The target was an acylphosphatase from Pasteurellaceae, a small enzyme that hydrolyses acyl phosphates.

Target sequence: MLKKQFIVYGLVQGVGFRYFTWKTAMQIGVKGYVRNRDDGSVEVVAVGSTTQLAQLHTWLTQGPRTASVEQVIEQEYADSREFTDFSVRY

The binder was a nanobody (VHH), starting from: QGQLVESGGGLVQPGGSLRLSCADAGDIFTNTIHAWYRQAPGKERELVARIDSKGSTYYADFVKGRFTISRDNAKSTLYLQMNSLKPEDTAMYYCARVRLRPRGRTYWGQGTRVTVSA

Structure prediction before any mutation:
Amino acid sequence: MLKKQFIVYGLVQGVGFRYFTWKTAMQIGVKGYVRNRDDGSVEVVAVGSTTQLAQLHTWLTQGPRTASVEQVIEQEYADSREFTDFSVRY
Amino acid sequence: QGQLVESGGGLVQPGGSLRLSCADAGDIFTNTIHAWYRQAPGKERELVARIDSKGSTYYADFVKGRFTISRDNAKSTLYLQMNSLKPEDTAMYYCARVRLRPRGRTYWGQGTRVTVSA
């Protein structure tokens, strides 16, 4: 299992991005969370297989129709935190 | 840098019209997305409309053709023409700018109040 952090830039807040990310994460089967950052980006942390994380990355590059995603940065998530579900953080 | 100033809000009767303006002292074209959001009391901000650097637009479903977003690049001004206003359109209206480089960031204005009531 890999842990990844995704930072999603664009017009991505106030558009239901967190809700649709949660739905997609549940469908893929990854654990972690999604939250809005103070700079207007969305952070997604996910734990899953290489295949699951690639599926999530692909979806994040498009997002819901209400959003306009400009860039997704994928990085290793070095924190030792464990996750039992996928949650929306507010 | 990057100040956004909304104007044009006010009190209007149902069925009325308002035109909101947003003066953007920053770059409002090239690698920029502009948007109008609204926030009613006790609710989260929600997208009303957005326009990208190529002029492509998107409208929230509740708009149903009543509002039009536009941008005058020569005047560095974003507009929202609001027609057929309903009481549920009552909210603070904010303009927003997303600058892609360096590193994306959303800039917000202070908002302009729109009240639709008989």

The modelled site took in the target's strand and loop residues around Tyr9 to Val15 and Arg65 to Ile73, plus Arg18 in a helix and Tyr90 at the chain's end. Numbering is sequential along each chain and follows no antibody scheme. Every structure and binding outcome here came from computational prediction, not measurement. Each candidate was compared with the parent, meaning the best design at that point, and all swaps were in the binder.

## Candidate 1: Leu100Lys

Leu100 sat in CDR3 and had no contacts to assign, because the starting design could not be placed reliably on the target. With Leu100Lys, predicted affinity rose sharply, and this became the parent. The binder now took a defined pose, with Lys100 against target Glu70. A positive side chain probably suited that acidic neighbour better than a hydrocarbon did.

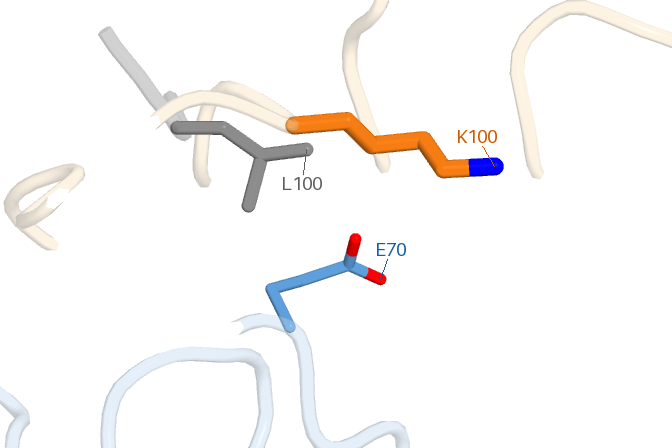
Leu100Lys beside target Glu70, with the old side chain in gray, the new one in orange and the target residue in blue. Throughout, dashed lines are the polar contacts of just the one model drawn; a bond that most other predictions lack is treated as absent in the text.

## Candidate 2: Tyr58Val

Tyr58, in CDR2, lay against target Arg65 and Thr66. The computed verdict on Tyr58Val was a gain, and the swap was kept. Val58 touched only Thr66, while the backbone of binder Tyr59 gained a hydrogen bond to target Arg65. Binder Arg105 and Thr106 let go of target Asp39. Removing the ring may have let CDR2 settle closer to the target loop.

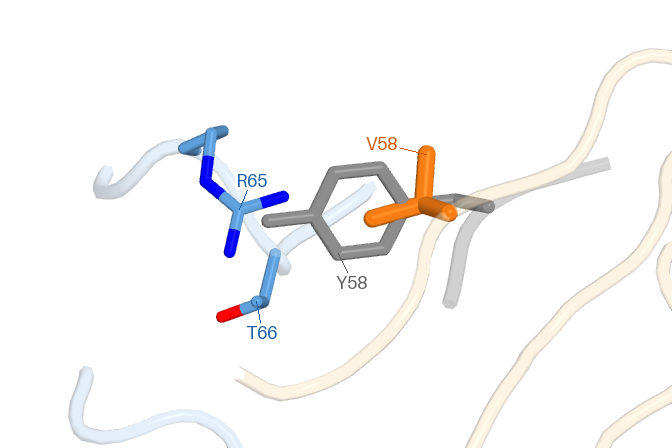
Tyr58Val with target Arg65 and Thr66.

## Candidate 3: Ile33Leu

Ile33, in CDR1, only grazed target Leu11, Ser68 and Glu70. Relative to the parent, Ile33Leu made a roughly equivalent predicted binder, so the parent stayed. Leu33 and the binder's framework Leu47 both came to rest against target Leu11, but that extra hydrophobic contact apparently counted for little by itself.

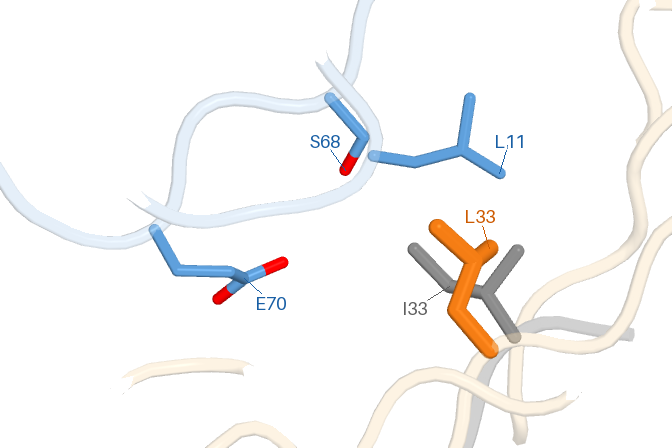
Ile33Leu with target Leu11, Ser68 and Glu70.

## Candidate 4: Pro102Ser

Pro102, in CDR3, leaned on target Gln71. With Pro102Ser, predicted affinity fell. Ser102 found no lasting contact, although binder Arg50 now reached target Ser68 and binder Val58 reached target Arg65. Proline probably supplied both a packing surface and useful loop stiffness.

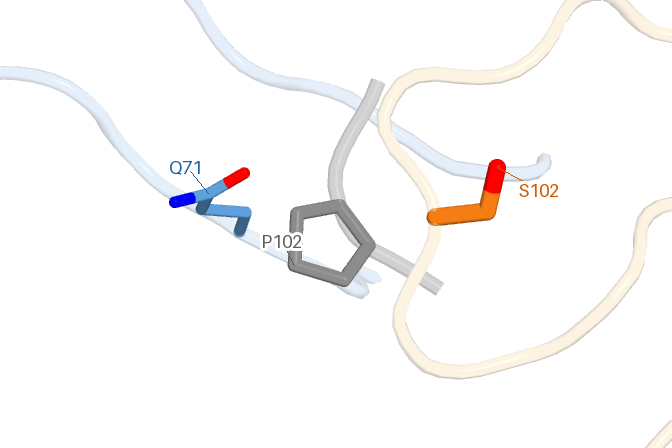
Pro102Ser with target Gln71.

## Candidate 5: Arg50Ser + Lys100Tyr + Arg103Thr

Arg50, in CDR2, lay against target Leu11 and hydrogen-bonded to the backbone of target Arg65, Thr66 and Ala67. In CDR3, Lys100 met target Glu70 and Arg103 met target Tyr9. The computed verdict on replacing all three was a heavy loss.

Ser50 merely brushed Leu11, and Thr103 made no steady contact. Binder Tyr37 lost target Leu11, while binder Leu47 traded target Thr66 for Leu11. Tyr100 touched target Gly10 and Glu70 and hydrogen-bonded to Ser68, which apparently could not make up for the losses.

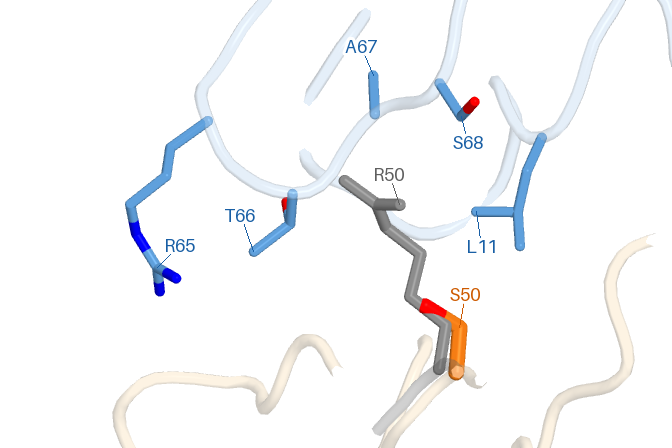
Arg50Ser with target Leu11 and Arg65 to Ser68.

## Candidate 6: Arg50Leu + Lys100Pro + Arg103Glu

These swaps replaced the same residues, which had contacted target Leu11, the Arg65 loop, Glu70 and Tyr9. Relative to the parent, they made a far poorer predicted binder. No reliable pose emerged. Leucine could not donate arginine's hydrogen bonds, and CDR3 became less positive near an acidic residue, but the blame could not be divided.

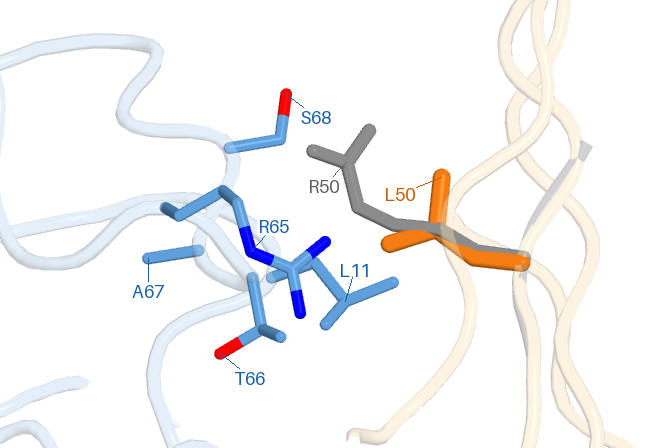
Arg50Leu, laid onto the parent's pose, with target Leu11 and Arg65 to Ser68.

## Candidate 7: Ile33His + Tyr59Trp + Lys100Trp

Ile33 had skimmed target Leu11, Ser68 and Glu70, Tyr59 in CDR2 had bonded through its backbone to target Arg65, and Lys100 had rested on Glu70. With these swaps, predicted affinity fell steeply.

His33 packed against Leu11, Trp59 kept the backbone bond and Trp100 still met Glu70, while binder Tyr37 lost Leu11. Those modest changes hardly explained the drop, though losing the charge at position 100 may have contributed.

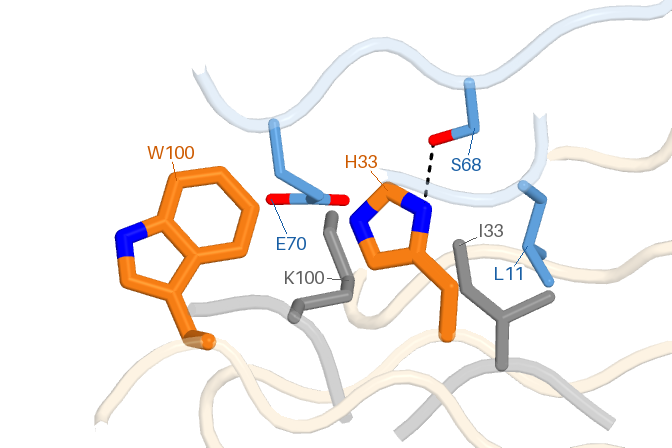
Lys100Trp and Ile33His with target Leu11, Ser68 and Glu70.

## Candidate 8: Ile33Ala + Lys100Leu + Arg103Phe

Ile33 had sat loosely by target Leu11, with Lys100 on target Glu70 and Arg103 on target Tyr9. The modelled verdict on this trio was a large loss.

Phe103 kept Tyr9 and Ala33 still grazed Leu11, but Leu100 had no stable partner. Binder Tyr37 lost Leu11, and binder Arg50 lost its bond to target Arg65. Removing two positive charges from CDR3 was a plausible cause, though not one tested separately.

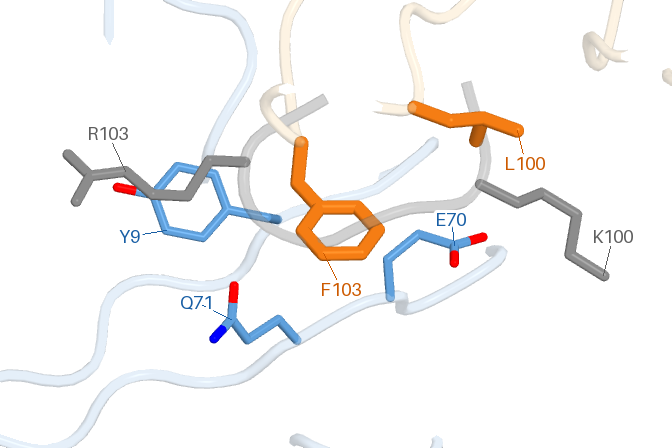
Arg103Phe and Lys100Leu with target Tyr9, Glu70 and Gln71.

## Candidate 9: Ile33Arg + Pro102Asn + Arg103Leu

In the parent, Ile33 brushed target Leu11, Ser68 and Glu70, while Pro102 and Arg103 covered target Gln71 and Tyr9. The three swaps made a much weaker predicted binder.

Arg33 formed a salt bridge with Glu70 and a hydrogen bond to Ser68, and Leu103 kept Tyr9. Other additions included a backbone bond between binder Gly104 and target Gly10. However, Asn102 lost Gln71 and binder Tyr37 lost Leu11. New polar contacts did not ensure a gain, and candidate 4 suggested that losing the proline was part of the cost.

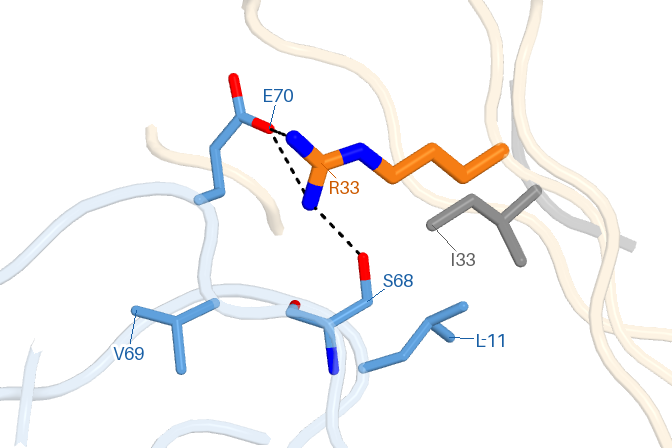
Ile33Arg with target Leu11, Ser68, Val69 and Glu70.

## Candidate 10: Ile33Phe + Tyr59Pro + Arg103Leu

Ile33 had lightly touched the target's Leu11 patch, Tyr59 had bonded to target Arg65, and Arg103 had lain on target Tyr9. With these swaps, modelled affinity dropped a long way.

Phe33 met target Ser68 instead of Leu11, while Pro59 and Leu103 kept their predecessors' contacts. Binder Tyr37 lost Leu11, and binder Leu47 shifted from target Thr66 to Leu11. The contacts singled out no culprit.

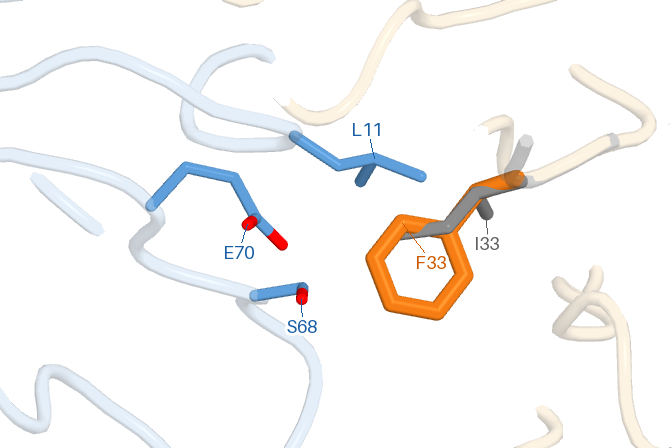
Ile33Phe with target Leu11, Ser68 and Glu70.

## Candidate 11: Val58Ile

Val58 rested on target Thr66, and Val58Ile lengthened it by one carbon. The computed verdict was a large loss. Ile58 still touched Thr66, so the contacts offered no explanation. Valine had now beaten both larger residues tried here, which suggested a fit sensitive to shape.

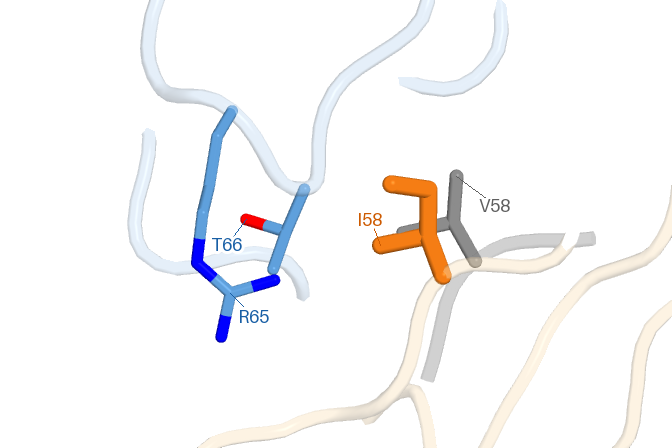
Val58Ile with target Arg65 and Thr66.

## Candidate 12: Arg50Leu

Arg50 linked target Leu11 with the backbone of target Arg65, Thr66 and Ala67. Relative to the parent, Arg50Leu alone made a far poorer predicted binder. The complex no longer had a trustworthy pose. Leucine offered hydrocarbon but neither arginine's reach nor its hydrogen-bond donors, which probably anchored the binder on that loop.

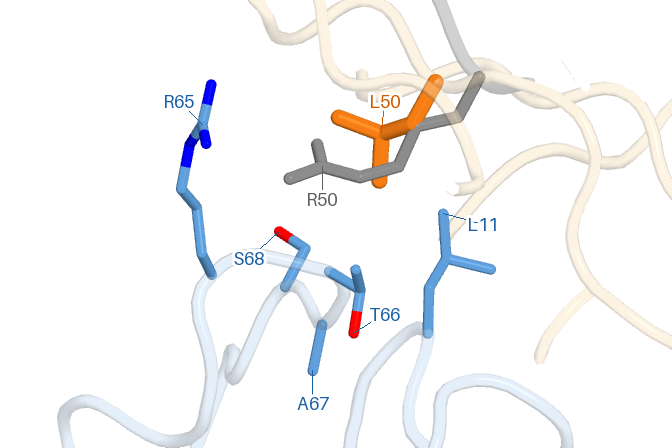
Arg50Leu with target Leu11 and Arg65 to Ser68.

## Candidate 13: Arg50Tyr + Lys100His + Arg101Asn

Arg50 had held target Leu11 and the Arg65 loop, while Lys100 lay on target Glu70 and its CDR3 neighbour Arg101 grazed it. With these swaps, predicted affinity fell sharply. The binder again could not be placed with confidence. That fitted a need for arginine at position 50, although the other swaps may also have hurt.

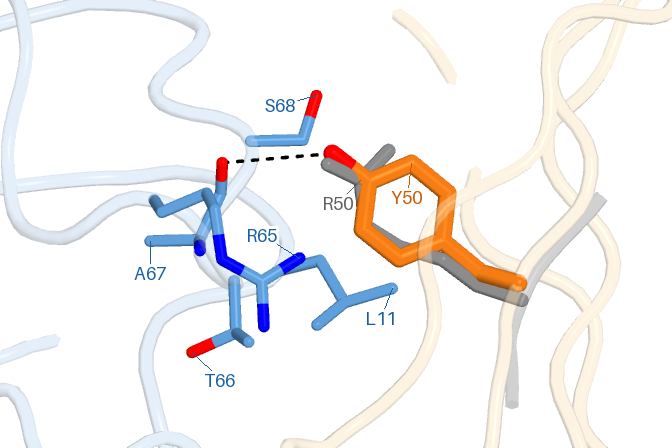
Arg50Tyr with target Leu11 and Arg65 to Ser68.

## Candidate 14: Ile33Leu + Val98Phe + Thr106Ala

Ile33 had only skimmed target Leu11, Ser68 and Glu70. In CDR3, Val98 had just reached target Gly10 and Leu11, and Thr106 had no lasting contact. The modelled verdict was a large gain, and this became the parent.

Leu33, Phe98 and binder Leu47 all closed around target Leu11, while Ala106 stayed clear. Binder Leu47 lost target Thr66, binder Arg50 lost its bond to target Arg65, and binder Lys100 loosened from Glu70. Better burial of Leu11 probably outweighed those losses. Since Ile33Leu alone had been neutral, the gain seemed to need at least one of the other swaps, with Phe98 the likelier contributor.

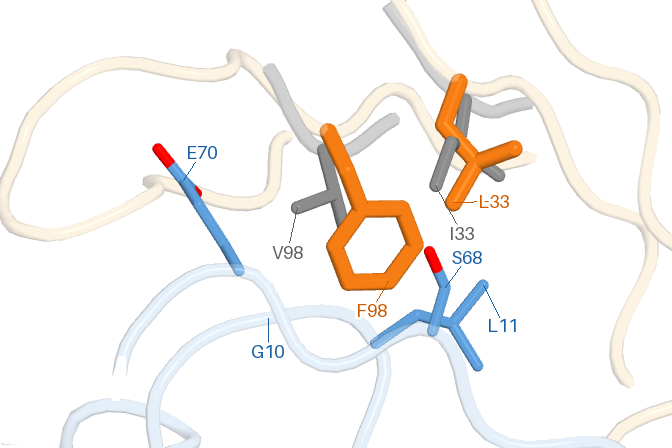
Ile33Leu and Val98Phe with target Gly10, Leu11, Ser68 and Glu70.

## Candidate 15: Phe98Ile

Phe98 pressed against target Leu11. Relative to the new parent, Phe98Ile made a much poorer predicted binder. Ile98 still contacted Leu11, and binder Arg101 even gained a salt bridge to target Glu70. The broad aromatic ring presumably filled the space in a way the smaller, branched side chain could not.

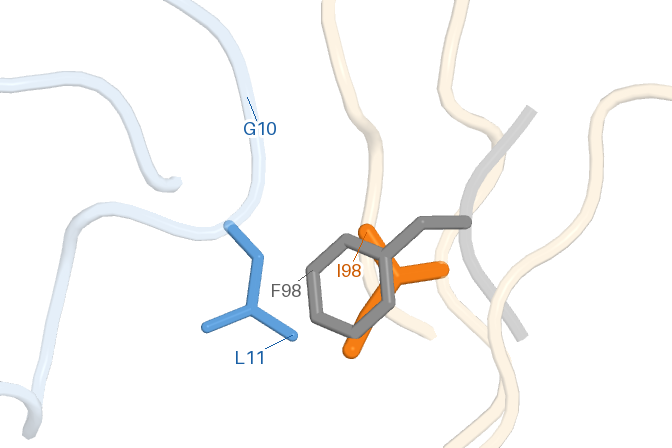
Phe98Ile with target Gly10 and Leu11.

## Candidate 16: Lys100Leu

Lys100 by now only brushed target Glu70. With Lys100Leu, predicted affinity fell, and the parent stayed. Leu100 packed against target Gly10 and Glu70, making more contact than lysine had. Lysine's value therefore probably lay in its charge, which could act without tight packing.

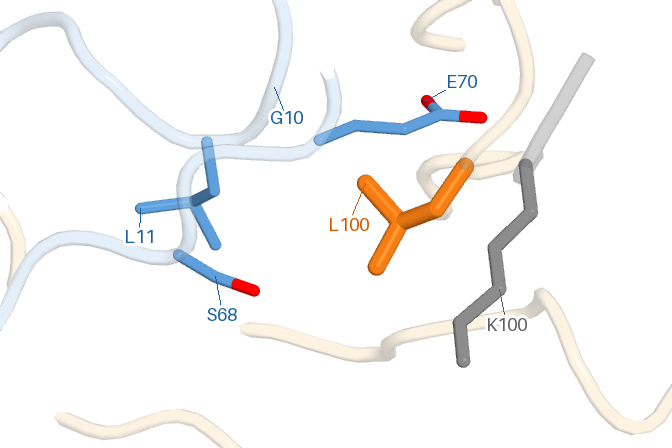
Lys100Leu with target Gly10, Leu11, Ser68 and Glu70.

## What the predictions favored

The best design was candidate 14, carrying Ile33Leu + Tyr58Val + Val98Phe + Leu100Lys + Thr106Ala, and it was predicted to bind far better than the start.

Final sequence: QGQLVESGGGLVQPGGSLRLSCADAGDIFTNTLHAWYRQAPGKERELVARIDSKGSTVYADFVKGRFTISRDNAKSTLYLQMNSLKPEDTAMYYCARFRKRPRGRAYWGQGTRVTVSA

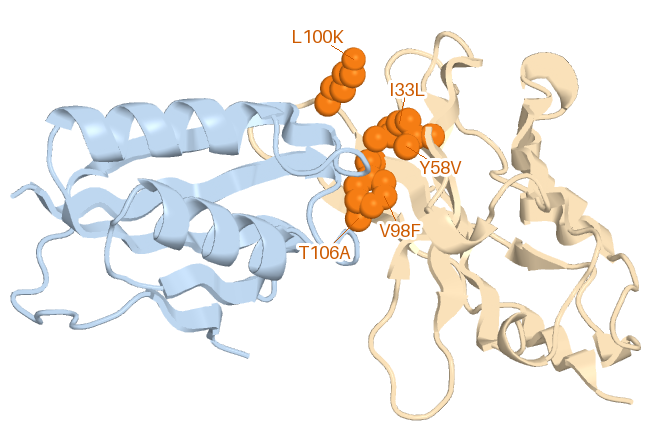
The whole final complex, with the target in pale blue, the binder in pale orange and the side chains changed from the start as orange spheres.

The confidently modelled interface centred on target Leu11, enclosed by binder Leu33, Tyr37, Leu47, Arg50 and Phe98. Arg50 also hydrogen-bonded to the target backbone at Thr66 and Ala67. The binder's framework added backbone-directed bonds from Tyr37 and Leu47 to target Gln13 and Gly14, and salt bridges from Glu44 and Asp61 to target Arg18 and Arg65, though none of these framework residues was varied. Binder Arg103 packed against and hydrogen-bonded to target Tyr9, but was never swapped alone.

In the binder, the predictions favored arginine at 50 to grip the target loop, phenylalanine at 98 to cover target Leu11, compact valine at 58, positive lysine at 100 near target Glu70, and proline at 102. Position 33 accepted either leucine or isoleucine where that was tested alone. They disfavored replacing Arg50, enlarging Val58, trading the ring at 98 for a branched chain, or making position 100 hydrophobic, even when the swap added contacts.